How does a binder grip a surface where greasy side chains lie beside acidic ones? It has to cover the hydrocarbon while leaving the carboxylates in water or giving them polar partners. That is the problem posed by this patch of strands, loops and helix on a putative restriction endonuclease domain-containing protein from Chroococcales. Every structure and outcome here is computed; none comes from measurement.

The target, possibly one domain of the protein: MCNNQTYEVFSSDLRVWIPEHKRGVYPDVMVITGDAIFNENRQDEIVNPCLIFEVLSPSTSSYDRGDKFLYYRSISYLKEYILVDQVNYFIEHYTKTENNQWLLQEYQDINDMIKLNSIDIDLKISDIYENISITK

The starting binder, a nanobody numbered sequentially along its chain: EVQLVESGGGQVETGGSLRLSCQASGSTSLIYRDAWFRQRPGKEREFVATISKSDGSTTYGSSVKGRFTISRDNAKSTVYLQMNSLKPEDTAVYYCYAELIFGQSWGQGTQVTVSS

This is the structural model for those sequences.
Amino acid sequence: MCNNQTYEVFSSDLRVWIPEHKRGVYPDVMVITGDAIFNENRQDEIVNPCLIFEVLSPSTSSYDRGDKFLYYRSISYLKEYILVDQVNYFIEHYTKTENNQWLLQEYQDINDMIKLNSIDIDLKISDIYENISITK
Amino acid sequence: EVQLVESGGGQVETGGSLRLSCQASGSTSLIYRDAWFRQRPGKEREFVATISKSDGSTTYGSSVKGRFTISRDNAKSTVYLQMNSLKPEDTAVYYCYAELIFGQSWGQGTQVTVSS
Repeated sequence: MCNNQTYEVFSSDLRVWIPEHKRGVYPDVMVITGDAIFNENRQDEIVNPCLIFEVLSPSTSSYDRGDKFLYYRSISYLKEYILVDQVNYFIEHYTKTENNQWLLQEYQDINDMIKLNSIDIDLKISDIYENISITK
Repeated sequence: EVQLVESGGGQVETGGSLRLSCQASGSTSLIYRDAWFRQRPGKEREFVATISKSDGSTTYGSSVKGRFTISRDNAKSTVYLQMNSLKPEDTAVYYCYAELIFGQSWGQGTQVTVSS
């Protein structure tokens, strides 16, 4: 499905509109395959991310794991949701399967690789953590 | 952090060839797309070529298509620009550029001078 498609990666600057919940959010990173689909006549928010990363802060982690993920799951384009913990080396990778199911894979070893299926790239978990700060 | 270091620049006569290299180090697994840009004297920085890490697909600027080839050696985290049939208007500082899942990185540039 997403093989050999053009994609774009955006960090923090672009809002996602979630029509089913009437909410706009700013993911830490989002990936879009193909052309961006904008909400109505707006040029500053899109509706079609296929992959979202969230870097969890102590103040947002329960929201990112709870209600925010509920809102994201209503986006039909979304195939992957990745939560990167800033307190511990811990990553949750949710991948959408058929029949409205989501597979969770957890990673705790910085020597592991995580595959972003939407763009067919393998990331080292140690590289991810080099580019974020461990807090508290 | 990803650091990019270009090499292979220099002086060459019209019609000649050069091969530029860009060595990436650090968090290189975060790179999803590599590119070359150039800045000709008195001009703004312009796109030259790009290569996707995932499938190796490439795109070229119209002024270099057919003459330049971008390639990548994943094992060495190195990107190349093979420049053939060089013209005086190709004289520029050439910059390596990487797009990362969490940001972007630029090299410091390497000078290419094509004499008539």

Initially, the binder's CDR1 loop offers Ser27 and Ser29 to the polar groups around the target's helix, Leu30 and Tyr32 to its nonpolar side chains, and Arg33 to its Glu8. In CDR2, Ser54 rests on target Asp120, while Ile101 and Phe102 of CDR3 cover more hydrophobic surface. Each design is made from, and compared with, the best so far, called the incumbent.

What does Y32R+S52N do? Predicted binding is much weaker, and no reliable pose emerges. Binder Tyr32 originally lies against target Tyr7, Val9 and Ile121, whereas Ser52 only grazes Tyr7. Putting a charge on that nonpolar patch is the likelier cause, but the substitutions are not tested apart.

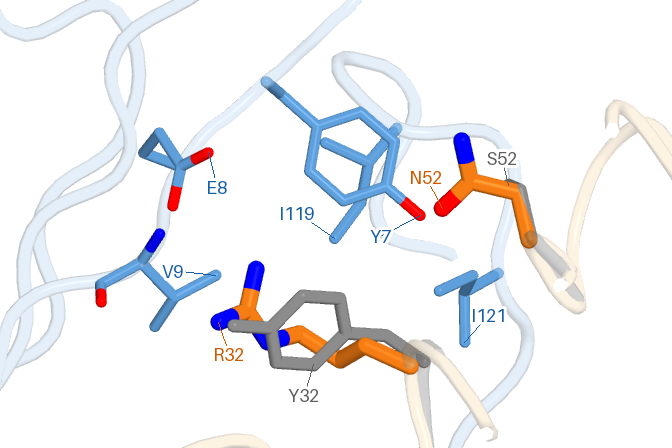
Y32R+S52N overlaid on the earlier pose near target Tyr7, Val9 and Ile121, with old side chains gray, new ones orange and target residues blue. Each close-up shows one of several predicted models, with close polar atoms joined by dashes; some don't hold up in repeat predictions, and the text doesn't count them.

How does G26I+L30I fare? Predicted binding is greatly reduced, with the binder's placement uncertain. Its Leu30 nestles among target Leu123, Asp127, Ile128 and Asn131, and its Gly26 just brushes Asp127. Isoleucine branches next to the backbone, which could crowd either position.

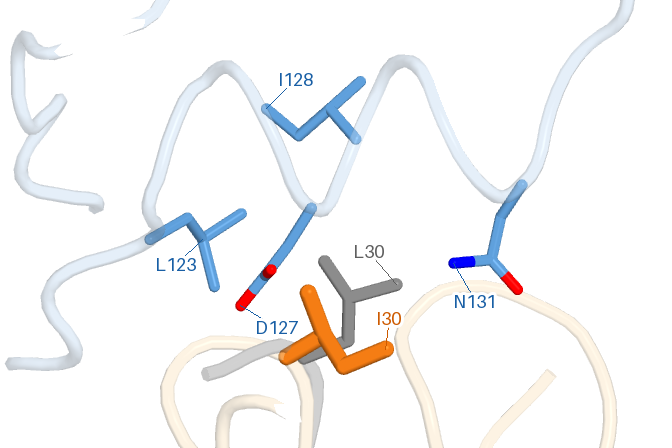
L30I on the earlier pose, beside target Leu123, Asp127, Ile128 and Asn131.

What about G103Y alone? In the starting design, it makes predicted binding far weaker. Binder Gly103 has no lasting contact with the target and the variant has no dependable pose, so the contacts offer no explanation.

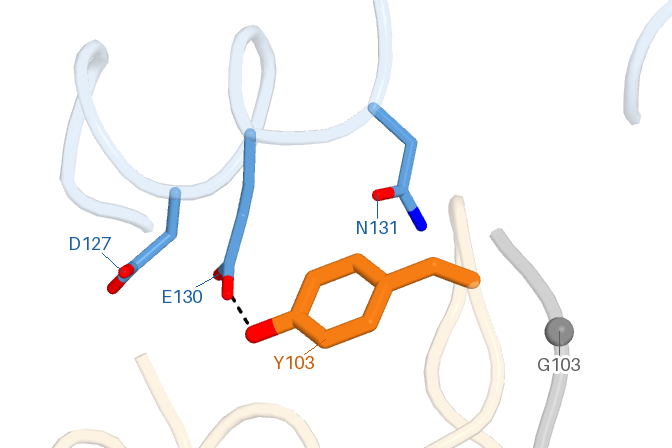
G103Y with target Asp127, Glu130 and Asn131.

What follows from L100R? Predicted binding is sharply reduced, and the complex cannot be placed with confidence. Binder Leu100 has no steady target contact to lose. Arginine might disturb CDR3 itself, but that is conjecture.

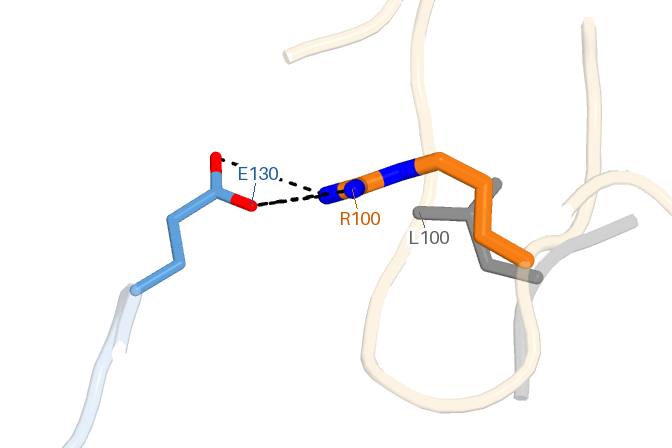
L100R with target Glu130.

How does S52Y+L100T compare? Predicted binding is stronger, and this design becomes the incumbent. Binder Tyr52 packs against target Tyr7, which serine hardly reaches, while Thr100 makes no steady contact. Elsewhere, binder Tyr32 loses its backbone hydrogen bond to Tyr7, and Ile101 leaves target Leu123. The contact between aromatic rings plausibly outweighs these losses, though neither substitution can be credited alone.

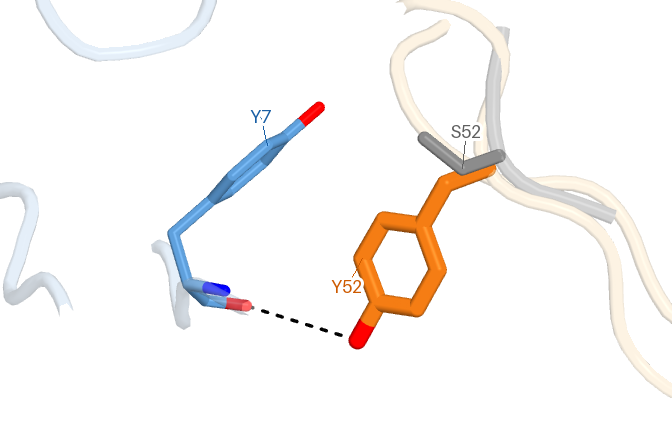
S52Y with target Tyr7.

What happens when L30R+F102A is added? Predicted binding is much weaker, without a trustworthy pose. In the incumbent, binder Phe102 touches target Val29, Phe53, Ile128 and Asn131, and its backbone bonds to Ser11. Alanine removes the ring just as arginine replaces Leu30, the binder's other partner for Ile128. Either could undo the hydrophobic packing.

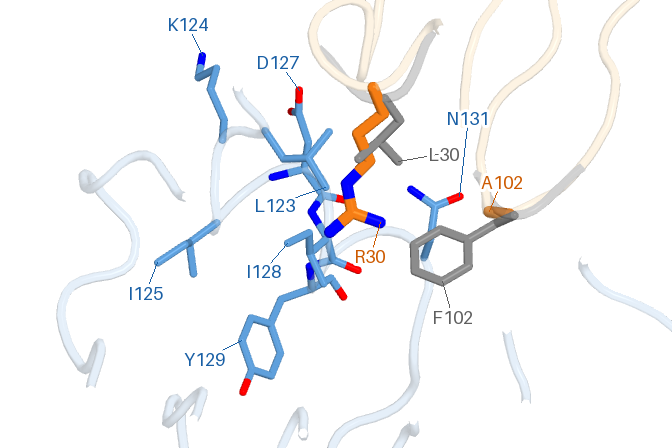
L30R+F102A on the earlier pose, with target Leu123, Asp127, Ile128 and Asn131.

Where does G26Y+G103R lead? It leaves predicted binding greatly reduced and the pose unresolved. The binder's Gly26 and Gly103 merely skim target Asp127 and Ser11, respectively. Little direct contact is at stake, so added bulk or altered loop shape may be responsible.

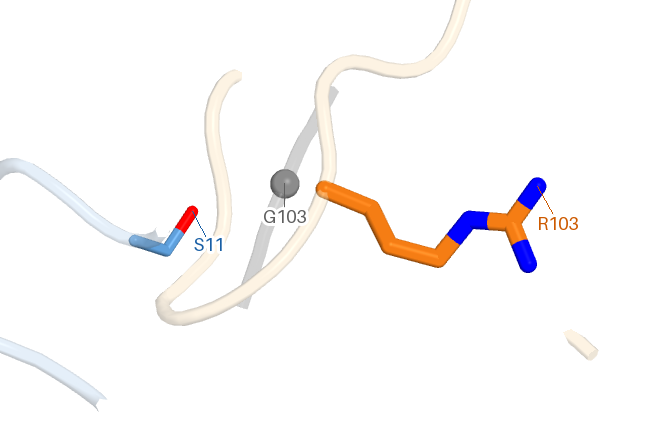
G103R on the earlier pose, with target Ser11.

And G26R by itself? Predicted binding is far weaker, again with no settled pose. Binder Gly26 sits near target Asp127, but a nearby acid does not guarantee a salt bridge. Every design replacing this glycine fares badly, suggesting that CDR1 needs its smallness or backbone freedom.

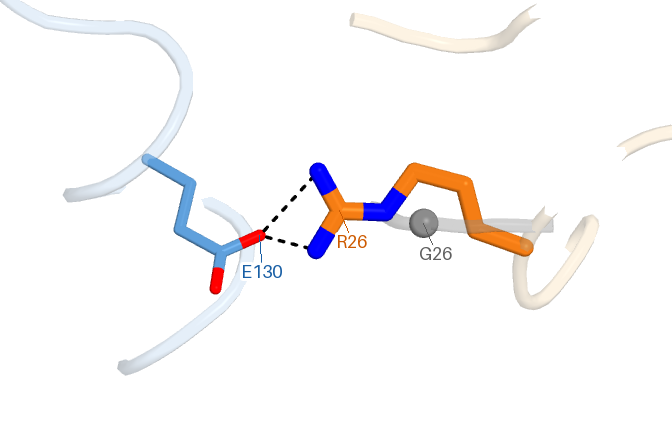
G26R with target Glu130.

What does L30R do with the binder's Phe102 intact? Predicted binding is still greatly reduced, and no convincing pose is found. The binder's leucine covers target Leu123 and Ile128, where a long, charged replacement probably fits poorly despite neighboring Asp127. Because L30R suffices for a large loss, the cost of F102A remains unknown.

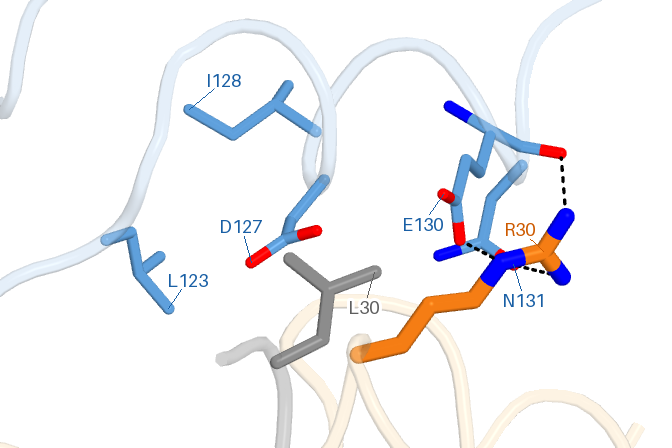
L30R among target Leu123, Asp127, Ile128, Glu130 and Asn131.

What comes of L30Y+Y32P? The result is much weaker predicted binding and an uncertain pose. Tyrosine enlarges the binder side chain facing the target's helix. Proline removes the ring lying on target Tyr7 and Val9 and restricts the backbone. Either change could unsettle CDR1.

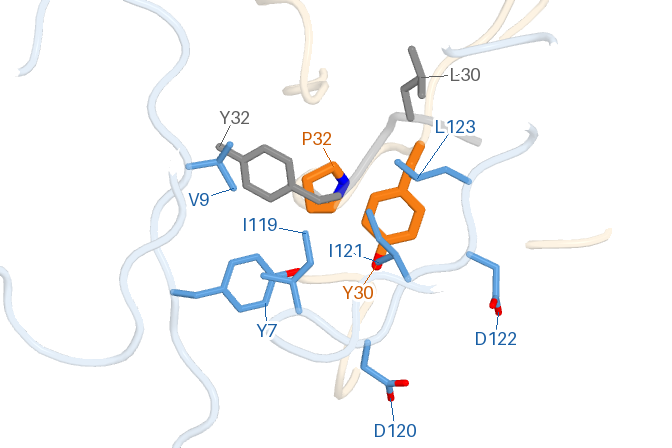
L30Y+Y32P on the earlier pose, with target Tyr7, Val9, Ile121 and Leu123.

How does the site respond to L30F+S54N? Predicted binding is far weaker, although a pose persists. Binder Phe30 keeps leucine's contacts except target Leu123, which binder Ile101 picks up, and Asn54 touches target Tyr7 as well as Asp120. However, binder Ser29 loses its backbone hydrogen bond to target Asp127, and Phe102 leaves target Asn131. The larger ring may displace its neighbors, though the asparagine could share the blame.

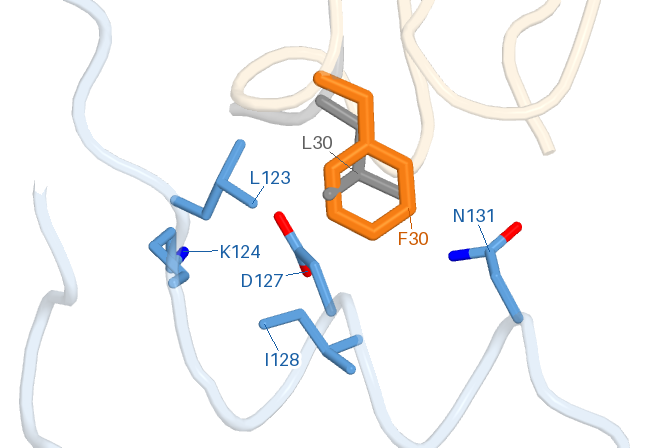
L30F with target Leu123, Lys124, Asp127, Ile128 and Asn131.

What is the effect of G103P? Predicted binding is sharply reduced. The proline grazes target Asn131, whereas glycine grazes Ser11. Binder Ile101 gains contact with target Val29, and Arg33 gains a salt bridge to target Glu8, but binder Glu99 also approaches that acid. Repulsion between like charges, or a constrained CDR3 backbone, may outweigh the gains.

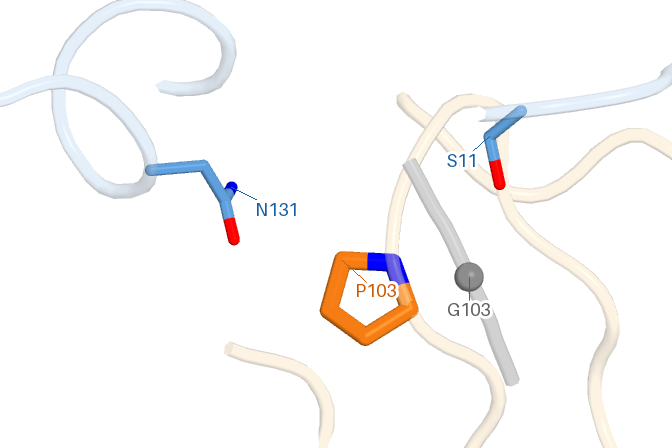
G103P with target Ser11 and Asn131.

What does G103Y do now that S52Y+L100T is present? Predicted binding is improved, making this the incumbent. Binder Tyr103 lies against target Asn131, offering a broad surface that glycine lacks. The backbone hydrogen bond from binder Glu1 moves from Asn131 to target Glu130, while binder Ser27 loses its bond to Asn131 and Leu30 leaves target Leu123. The same substitution is very costly in the starting design, so its value depends on context; perhaps the earlier pair seats CDR3 differently.

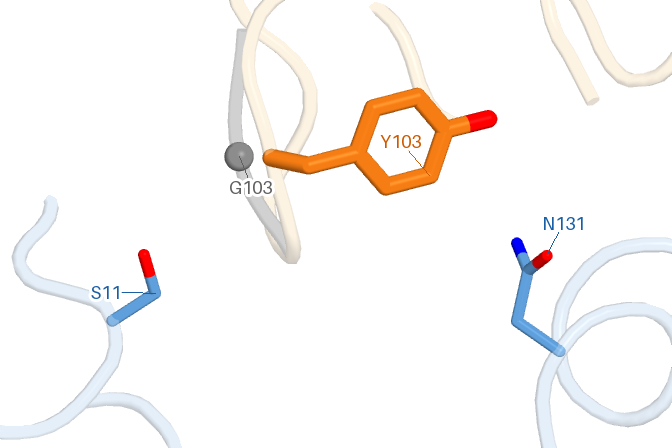
G103Y with target Ser11 and Asn131.

How does D55G affect this design? Predicted binding is stronger, and the substitution is carried forward. Binder Asp55 scarcely meets target Asn4, and glycine has no steady contact. The gains lie elsewhere: binder Ser54 hydrogen-bonds to the backbone and side chain of target Asp120, and Arg33 regains its salt bridge with target Glu8. Glycine may let CDR2 settle, and removing a negative charge may suit this acidic surface.

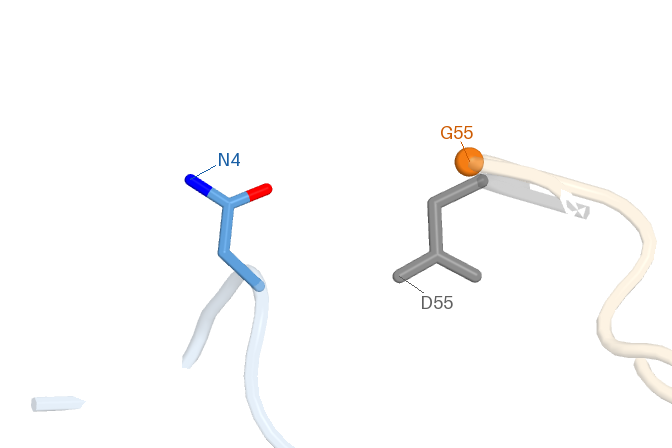
D55G with target Asn4.

What does L30F+S54K bring? Predicted binding is greatly reduced. Binder Phe30 adds contact with target Leu123, while Lys54 lies along target Tyr7, Ile119 and Asp120 and bonds to the backbone of Ser118. Yet serine's hydrogen bonds to Asp120 disappear, as do the binder's Ser29 backbone bond to Asp127, its Tyr52 bond to Tyr7 and its Arg33 salt bridge. Extra packing apparently cannot repay these polar losses. Both Phe30 designs lose the same Ser29 bond, but both also alter position 54.

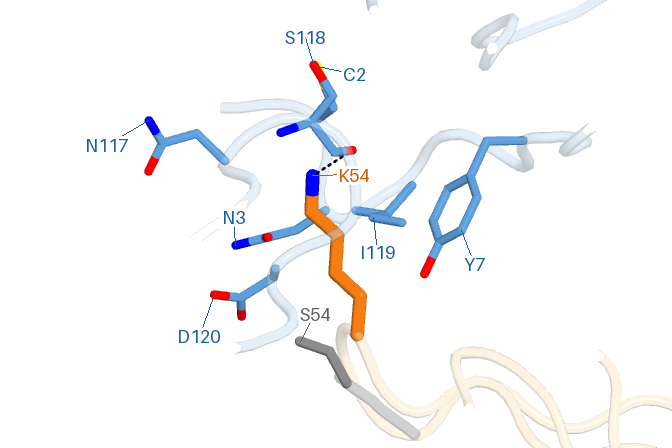
S54K with target Tyr7, Ser118, Ile119 and Asp120.

What results from S29T+Y32R? Predicted binding is much weaker, and the pose becomes unreliable. Binder Ser29 fits against target Leu123 and Lys124, hydrogen-bonding to the Lys124 backbone and to Asp127. Threonine keeps the hydroxyl but adds a methyl group that may crowd it. Arginine again removes the ring covering target Tyr7, Val9 and Ile121, so the cause is ambiguous.

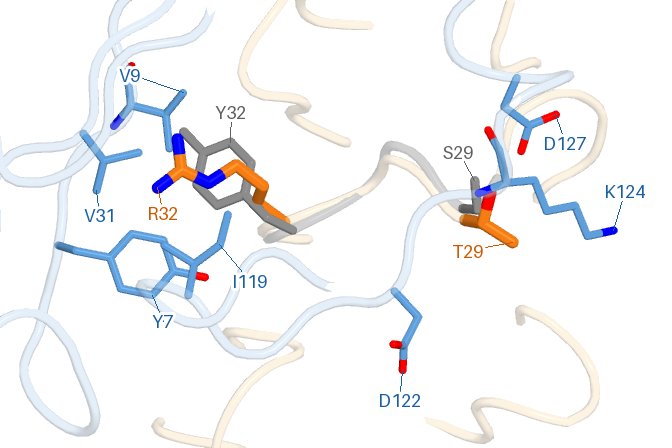
S29T+Y32R on the earlier pose, with target Tyr7, Val9, Lys124 and Asp127.

How does S29F fare? It makes predicted binding far weaker, with no credible pose. Phenylalanine lacks the hydroxyl that binder Ser29 offers to target Lys124 and Asp127, and is probably too large for the space.

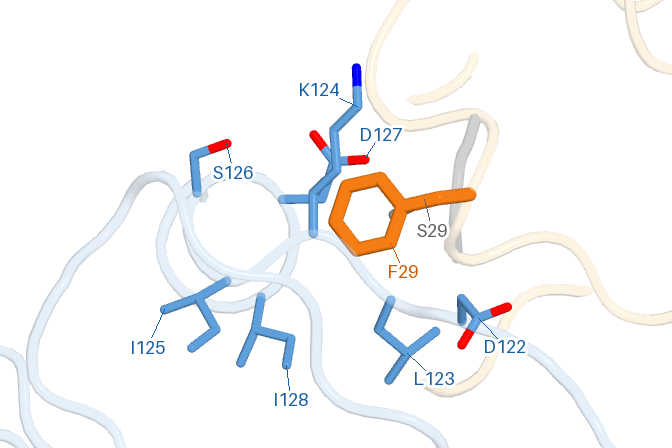
S29F on the earlier pose, with target Leu123, Lys124 and Asp127.

The best design overall carries S52Y+D55G+L100T+G103Y. Its predicted binding is far stronger than that of the start, and its interface is modelled with confidence.

Its sequence: EVQLVESGGGQVETGGSLRLSCQASGSTSLIYRDAWFRQRPGKEREFVATIYKSGGSTTYGSSVKGRFTISRDNAKSTVYLQMNSLKPEDTAVYYCYAETIFYQSWGQGTQVTVSS

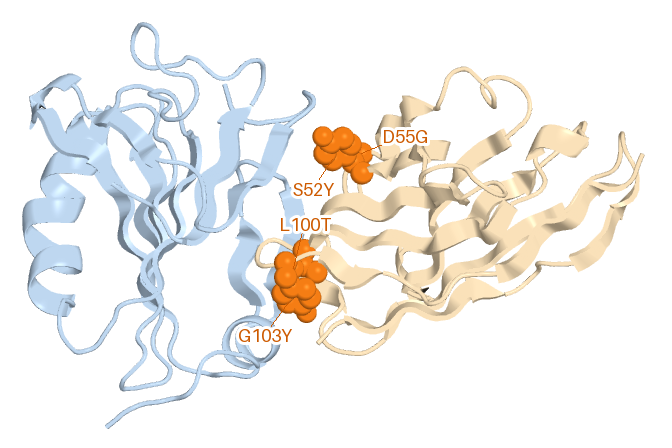
The final complex, with the target pale blue, the binder pale orange and side chains that differ from the start as orange spheres.

The predictions favor a closely fitting CDR1 against the target's helix: glycine at binder position 26, a small hydroxyl at 29 for target Lys124 and Asp127, and leucine at 30 for Asp127 and Ile128. They also favor aromatic rings, with binder Tyr32 and Tyr52 around target Tyr7, Phe102 over target Val29, Phe53 and Ile128, and Tyr103 beside target Asn131. Of these rings, only Tyr103 is tested alone, and it helps only once S52Y+L100T is present.

For the target's acids, the favored design pairs binder Ser27 with Glu130, Arg33 with Glu8, and Ser54, followed by glycine, with Asp120. The predictions argue against bulk at binder positions 26 and 29, replacing Leu30, arginine at 100 and probably 32, and proline at 103. Acidic as this site is, they favor well-placed hydrogen bonds and snug packing over added positive charge.